The target was a VapC45 PIN-like domain-containing protein from Hyphomicrobiales.

Target sequence: MKLLFDNNVSPKVARAIGQLLDEGDVSVPLREKFSQSTRDVEWITALGSEGGWAVISGDLRITKNKGERLAWLSTDLVGFFMEPALARLSPREQTARLLLKLPDIETQISLISGPALFSLPIGNNSRLKQI

Starting antibody Fv, numbered sequentially along each chain: VH: QVQLQQSGAELVKPGASVKLSCKASGYNFTASITYWVKQRPGQGLEWIGEIIQKVGYANFNEKFKSKATLTVDKSSSTAYMQLSSLTSEDSAVYYCTRGSSFEYWGQGTLVTVSA VL: DIQMTQSPASLSVSVGETVTITCRASENIGIGLAWYQQKQGKSPQLLVYAASNLADGVPSRFSGSGSGTQYSLKINSLQSEDFGSYYCQHHDNDSSTFGGGTKLEIK

Computed backbone of the complex, before any changes:
Amino acid sequence: MKLLFDNNVSPKVARAIGQLLDEGDVSVPLREKFSQSTRDVEWITALGSEGGWAVISGDLRITKNKGERLAWLSTDLVGFFMEPALARLSPREQTARLLLKLPDIETQISLISGPALFSLPIGNNSRLKQI
Amino acid sequence: QVQLQQSGAELVKPGASVKLSCKASGYNFTASITYWVKQRPGQGLEWIGEIIQKVGYANFNEKFKSKATLTVDKSSSTAYMQLSSLTSEDSAVYYCTRGSSFEYWGQGTLVTVSA
Amino acid sequence: DIQMTQSPASLSVSVGETVTITCRASENIGIGLAWYQQKQGKSPQLLVYAASNLADGVPSRFSGSGSGTQYSLKINSLQSEDFGSYYCQHHDNDSSTFGGGTKLEIK
């Protein structure tokens, strides 16, 4: 599993999650793979062309912006977008909740080839909802 | 090596349309964005808009939304800008650029609108 | 829309002097600012991206700085080939705006 965290998620969260993944899996902050000036549509397109990536995002704008959503839907990316209540938590609390959601995230990645966009709600027992 | 080759100078009459081309080489055209910039003689730079080449979706500066149409031909790695209903205000050099920080610029196409 | 206010509009300076050009954004743009050089009759060329990173091949006498709403381009020990026009630009996912430009003339 290759997991990329966008710039709206602290790199500390990405690194903490990465330490708890299985051997051979990776967790990468966006800023370690792409320049900070890289447009969303550019990294979406590049990541989709590489293949095998899933994305965790702290920002729902990609799901609503026409150009960005169209770019996403042209790839095979699977994305998990934090709802505002989750996105506003501290990095420590986000990490804890993401770890609890990780089995569901892994299941969705294994079952679907994308493109897909899911919401990540704050509730620990909430199901992932495709959006 | 990234290169952007633009079409040649245009002399056109008011009310006509013109289609400018920007042929790209040396990068993954489909995974990129082409930007368009206007510069009137002796004046500054003005962003016209951009096209997301993978999906053919264009974003525009509101000032140019009814003036410019952006398209791509992926098979020839060429981006196009059509300018419609030309007036003397449209006389300018038009550049295409590429890269998230506009790293690469075409040589520019001079458009002269003359009665 | 984000407005970019660039100053000065023009400068007349001698070779060897140090020049600073400034750009102010109407709202916080973070590191989302670039600088370009345009010599007479040529296409613009990127000098600085993400506020402070030099583009490939740009001499180290150029430097960019700033964050938030205030940005500067500094040219140390000006050379004769440095004259021309300079532009700042903000570019993000939704918009792009150039500053009005600075014409740099050698005295």

Every structure and every effect on binding described here was computed rather than measured.

The first mutant combined heavy p.Lys54Asn in CDR-H2 with light p.Asn93Tyr in CDR-L3. The lysine had rested against target Ser74, and the asparagine had hydrogen-bonded to target Arg39 and Asp40. The mutant was dropped, with far worse predicted binding. It had no reliable pose. A bulky tyrosine may have disrupted the close polar fit at light 93, though either substitution could have been responsible.

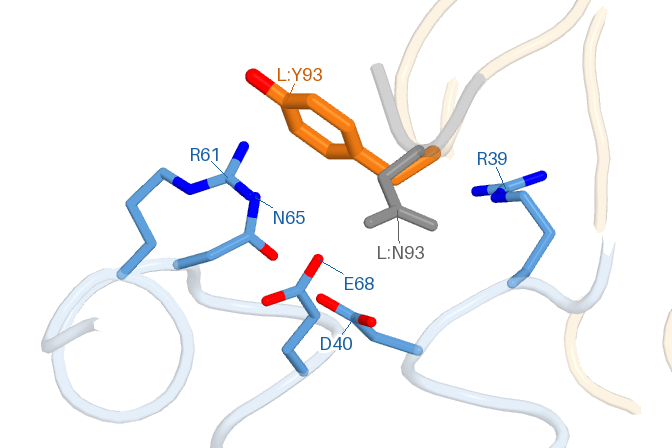
Light p.Asn93Tyr overlaid on the parent pose near target Arg39 and Asp40, with the old side chain gray, the new one orange and target residues blue. These views use one predicted model apiece and draw its polar contacts as dashes; the discussion ignores those that don't recur across predictions.

Heavy p.Tyr57Thr replaced a CDR-H2 ring that lay against target Lys66, Gly67 and Leu70. Modeling suggested a large loss of affinity. The complex could not be placed with confidence, perhaps because threonine was too short to cover the helical surface exposed around the target's glycine.

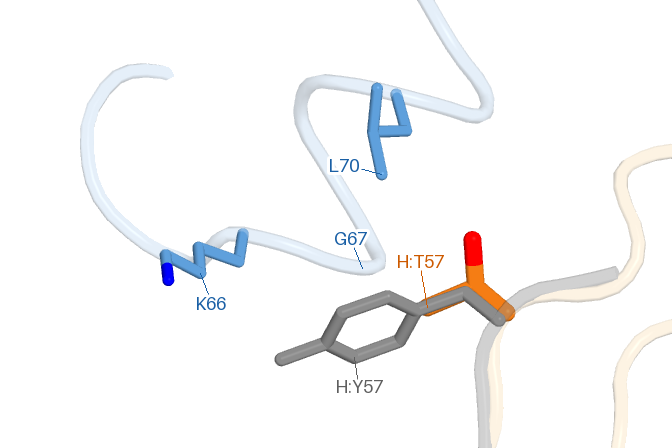
Heavy p.Tyr57Thr overlaid on the parent pose, with target Lys66, Gly67 and Leu70.

Heavy p.Ile33Val shortened a CDR-H1 side chain that touched target Val41 and Glu42. The computed verdict was a large improvement, and this mutant became the parent sequence. Valine kept those contacts. Heavy Tyr35 now packed against target Arg39 and hydrogen-bonded to target Glu42, while heavy Ser100 bonded to the arginine's backbone, although light Asn93 lost a hydrogen bond to that arginine. Removing a methyl group probably let neighboring residues settle closer.

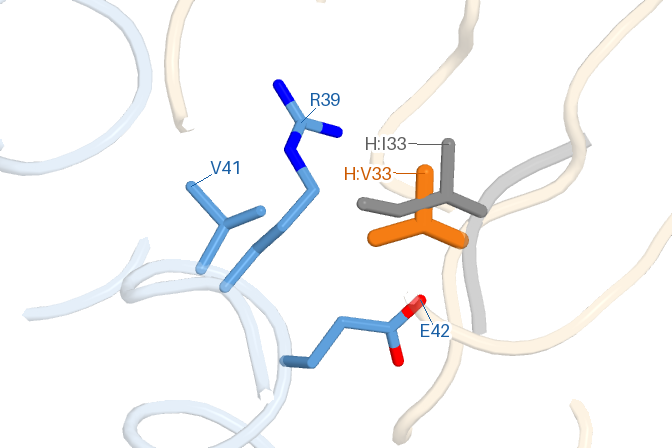
Heavy p.Ile33Val with target Arg39, Val41 and Glu42.

Heavy p.Glu50Tyr in CDR-H2 and light p.Asp94Ala in CDR-L3 removed carboxylates that had formed salt bridges with target Arg39 and Arg61, respectively. This mutant was predicted to bind much worse. No dependable pose emerged. Leaving both arginines without their charge partners was a plausible cause, as was crowding by the tyrosine.

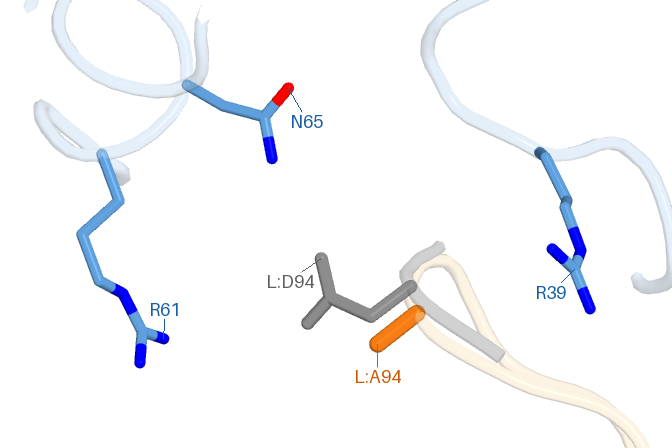
Light p.Asp94Ala with target Arg39, Arg61 and Asn65.

Heavy p.Val33Ala came with heavy p.Ser100Gly in CDR-H3. The valine had contacted target Val41 and Glu42, while the serine had sat against target Thr38 and Arg39, bonding to the latter's backbone. The pair was discarded for much poorer modeled binding. Its pose was uncertain. Alanine may have left a gap, and glycine both removed a hydroxyl and could have loosened the loop.

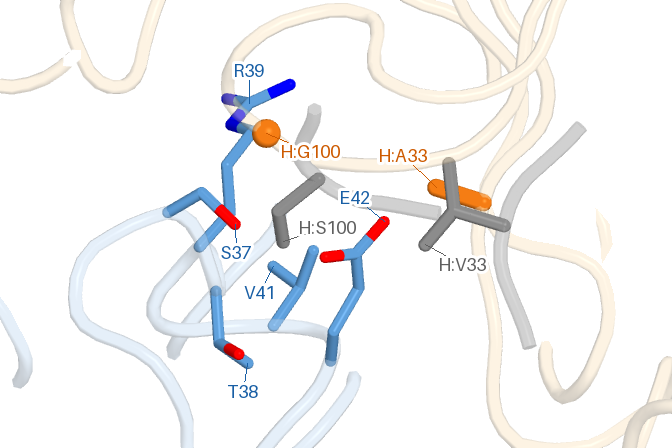
Heavy p.Val33Ala and p.Ser100Gly with target residues including Arg39, Val41 and Glu42.

Heavy p.Ile52Arg altered a CDR-H2 contact with target Val41 and Gly67, and light p.Tyr49Trp enlarged a framework residue touching target Ser35. In the model, affinity fell sharply. No convincing complex formed. A long, charged arginine seemed ill suited to that nonpolar patch, but the tryptophan's share was unknown.

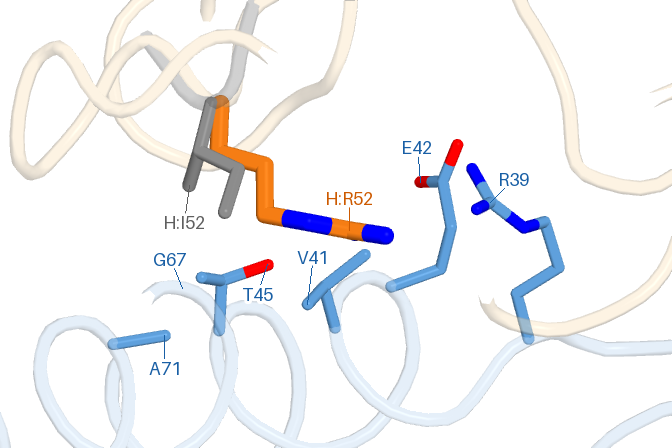
Heavy p.Ile52Arg overlaid on the parent pose, with target residues including Val41 and Gly67.

Heavy p.Ser100Ala removed the hydroxyl beside the backbone of target Arg39, and light p.Asp94Glu lengthened the acid paired with target Arg61. The predicted verdict was severe impairment. The binding geometry was unresolved. Since glutamate preserved the charge, the lost hydroxyl was the likelier cause, although it was not tested alone.

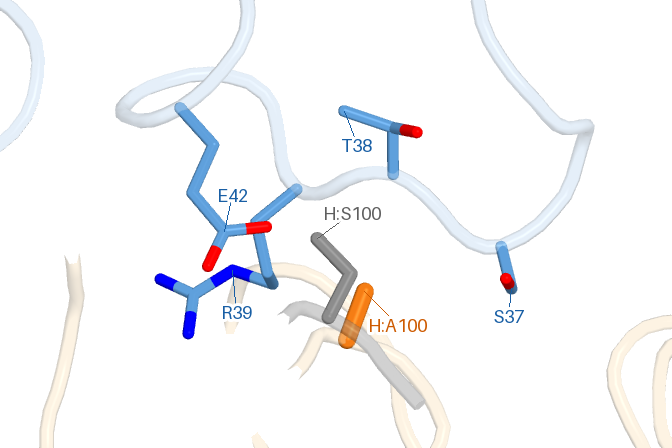
Heavy p.Ser100Ala with target Ser37, Thr38, Arg39 and Glu42.

Heavy p.Tyr35Asn replaced the CDR-H1 residue hydrogen-bonded to target Arg39 and Glu42, while heavy p.Gly99Arg filled a CDR-H3 position that only grazed the glutamate. The mutant was expected to bind far worse. It gave no trustworthy pose. Asparagine probably lacked the tyrosine's reach, and arginine may have found no room despite the opposite charge nearby.

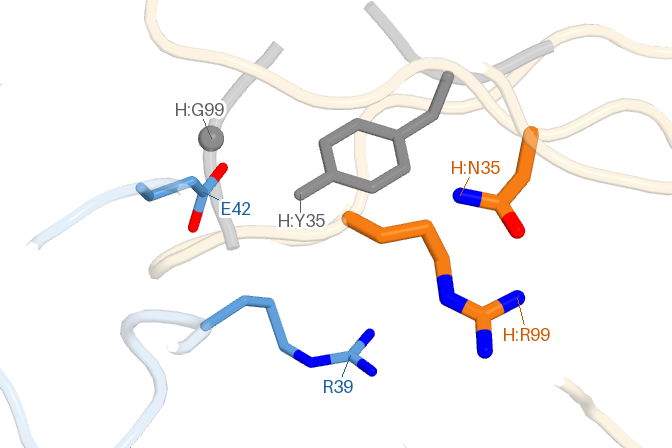
Heavy p.Tyr35Asn and p.Gly99Arg with target Arg39 and Glu42.

Heavy p.Gly99Phe, at the same glancing contact with target Glu42, accompanied light p.Tyr49Phe, whose tyrosine had met target Ser35. This mutant was set aside, its computed binding far weaker. Its placement was unreliable. Adding a ring at heavy 99 seemed more disruptive than deleting a hydroxyl at light 49, but the effects were not separated.

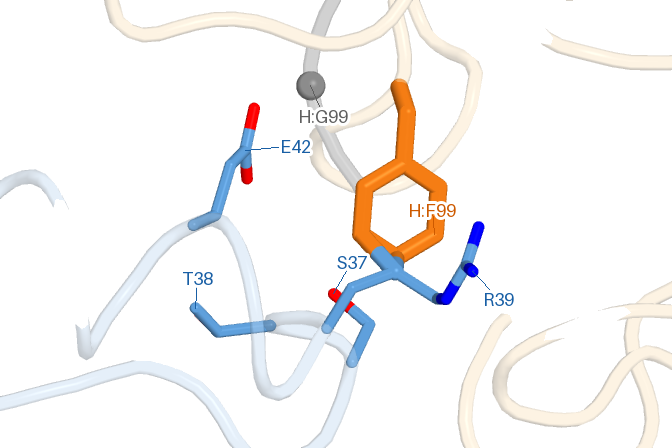
Heavy p.Gly99Phe with target Ser37, Thr38, Arg39 and Glu42.

Heavy p.Gly99Asp, again beside target Glu42, was paired with light p.Ile31Phe, where the CDR-L1 isoleucine had leaned on target Gln36. Modeling indicated that the binder lost much of its affinity. The aspartate pressed against the like-charged glutamate, and the phenylalanine only brushed the glutamine. Heavy Ser100 gained hydrogen bonds, but heavy Val33 lost target Val41 and heavy Ser101 lost its bond to target Ser37. Repulsion probably added to the crowding suspected for every replacement of this glycine.

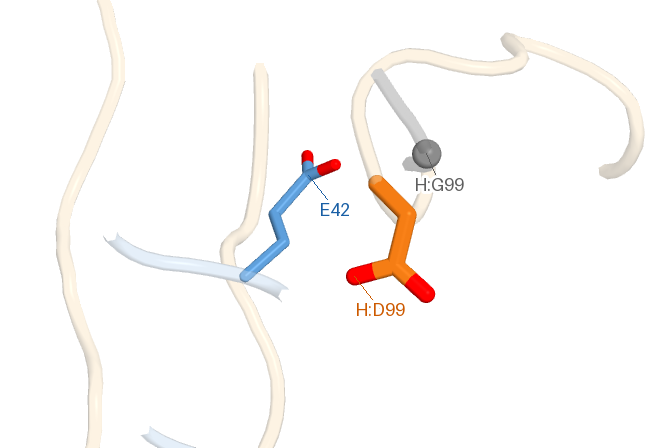
Heavy p.Gly99Asp with target Glu42.

Heavy p.Tyr57Pro removed the ring lying on target Lys66, Gly67 and Leu70, and light p.Tyr49His changed the contact with target Ser35. The modeled result was heavy impairment. No credible pose was found. Losing the broad ring at heavy 57 could have been enough, and proline may also have strained the loop.

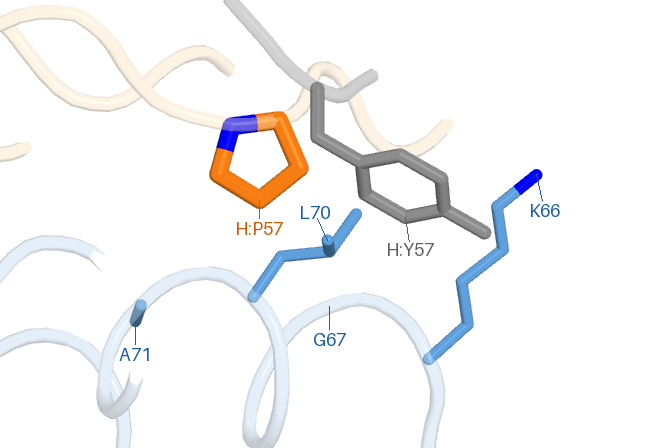
Heavy p.Tyr57Pro with target Lys66, Gly67, Leu70 and Ala71.

Heavy p.Val55Thr exchanged a methyl for a hydroxyl where CDR-H2 met target Leu70. The mutant bound far worse, by prediction. Threonine still touched the leucine, and the backbone of heavy Val33 gained a hydrogen bond to target Glu42, so the contacts did not explain the loss. Burying a polar group against leucine may have been costly.

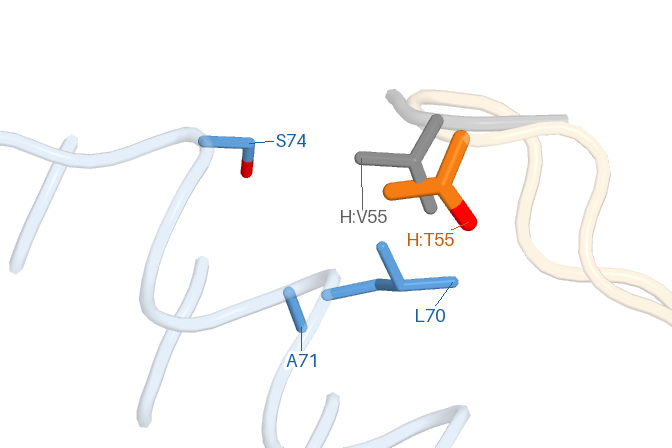
Heavy p.Val55Thr with target Leu70, Ala71 and Ser74.

Heavy p.Gly56Asp changed a CDR-H2 position with no stable target contact, while light p.Asp94Tyr replaced the salt-bridge partner of target Arg61. The mutant was a keeper, with better predicted binding, and became the parent sequence. The new aspartate made no steady contact either, but the tyrosine packed against target Asn65 and Glu68 and hydrogen-bonded to the latter. Its larger surface may have outweighed the lost salt bridge, though an indirect contribution from heavy Asp56 remained possible.

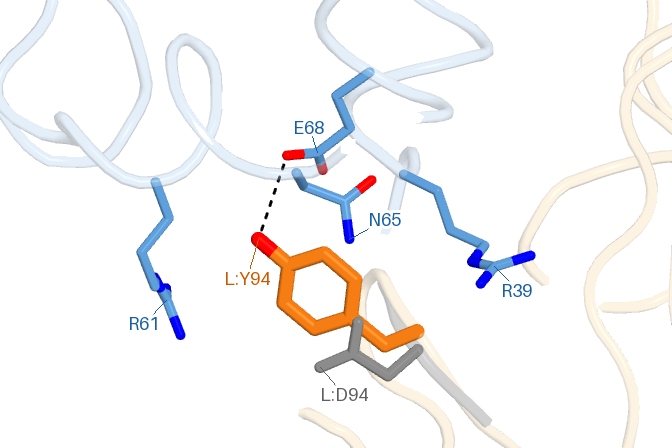
Light p.Asp94Tyr with target Arg39, Arg61, Asn65 and Glu68.

Heavy p.Ala31Leu enlarged a CDR-H1 residue whose backbone bonded to target Thr45, and light p.Gly32Tyr added a ring at a CDR-L1 position without a lasting contact. Modeling suggested a gain in affinity, and both substitutions entered the parent sequence. Leucine kept the backbone bond and reached target Ser49, while tyrosine settled on target Ser37. Heavy Ser100 gained a hydrogen bond to target Glu42, and light Tyr94 lost contact with target Glu68. Either new side chain could have helped by covering more of the interface's edge.

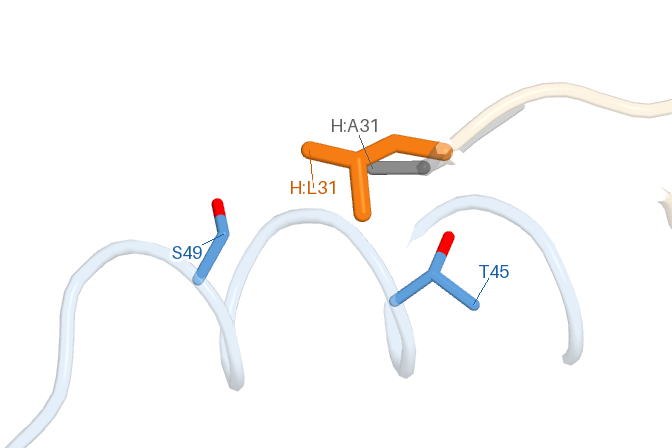
Heavy p.Ala31Leu with target Thr45 and Ser49.

Heavy p.Ser101Thr in CDR-H3 and light p.Tyr32Ser both faced target Ser37, which the old serine now only skimmed and the tyrosine packed against. The computed verdict was a large impairment. Threonine added no real contact, and light Ser32 fell out of reach. Despite new contacts elsewhere, heavy Leu31, Val33 and Tyr35 lost their packing on target Ser49, Glu42 and Arg39, respectively. The missing ring or the added branch may have shifted the whole binder.

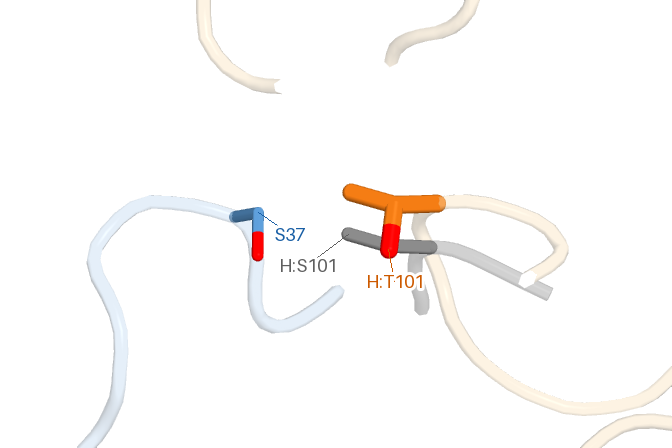
Heavy p.Ser101Thr with target Ser37.

Heavy p.Tyr57Gly deleted the side chain covering target Lys66, Gly67 and Leu70. The mutant was predicted to bind far worse. Its pose was indeterminate, as with threonine and proline, supporting the inference that this surface needed a broad ring.

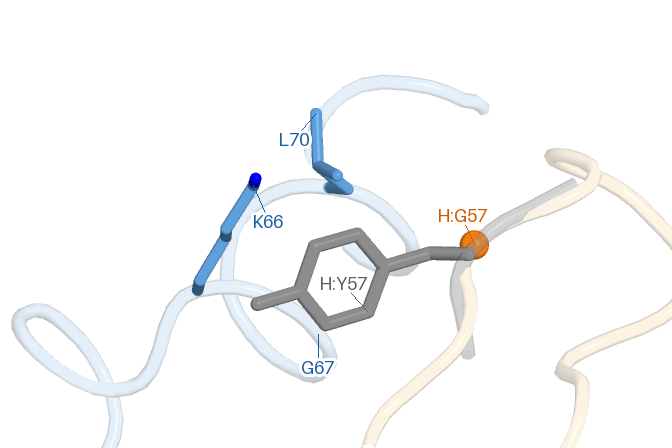
Heavy p.Tyr57Gly with target Lys66, Gly67 and Leu70.

The best design carried heavy p.Ala31Leu, p.Ile33Val and p.Gly56Asp with light p.Gly32Tyr and p.Asp94Tyr. It had a confidently modeled interface and far better predicted binding than the start.

Final sequence: VH: QVQLQQSGAELVKPGASVKLSCKASGYNFTLSVTYWVKQRPGQGLEWIGEIIQKVDYANFNEKFKSKATLTVDKSSSTAYMQLSSLTSEDSAVYYCTRGSSFEYWGQGTLVTVSA VL: DIQMTQSPASLSVSVGETVTITCRASENIGIYLAWYQQKQGKSPQLLVYAASNLADGVPSRFSGSGSGTQYSLKINSLQSEDFGSYYCQHHDNYSSTFGGGTKLEIK

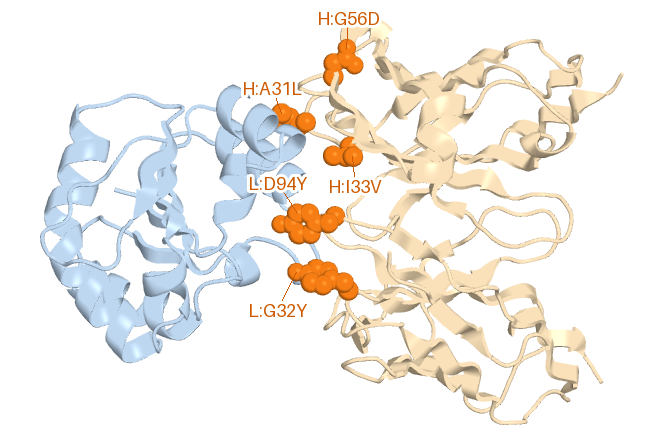
The whole final complex, with the target pale blue, the binder pale orange and side chains differing from the start as orange spheres.

The predictions favored a close polar fit around target Arg39, Asp40 and Glu42, supplied by an acid at heavy 50, tyrosine at heavy 35, a small hydroxyl at heavy 100, and light His91, Asp92 and Asn93. Valine suited heavy 33 better than isoleucine. Along the target helix bearing Gly67 and Leu70, they favored nonpolar side chains at heavy 52 and 55 and tyrosine at heavy 57. The edges accepted more bulk, although only paired substitutions supported this: leucine at heavy 31, tyrosine at light 32, and tyrosine at light 94, which ended up against target Arg61.

The clearest changes to avoid were shrinking heavy Tyr57 and making heavy Val55 polar. Paired mutants also argued against adding bulk or charge at heavy Gly99, removing the hydroxyl of heavy Ser100, and disturbing the partners of target Arg39.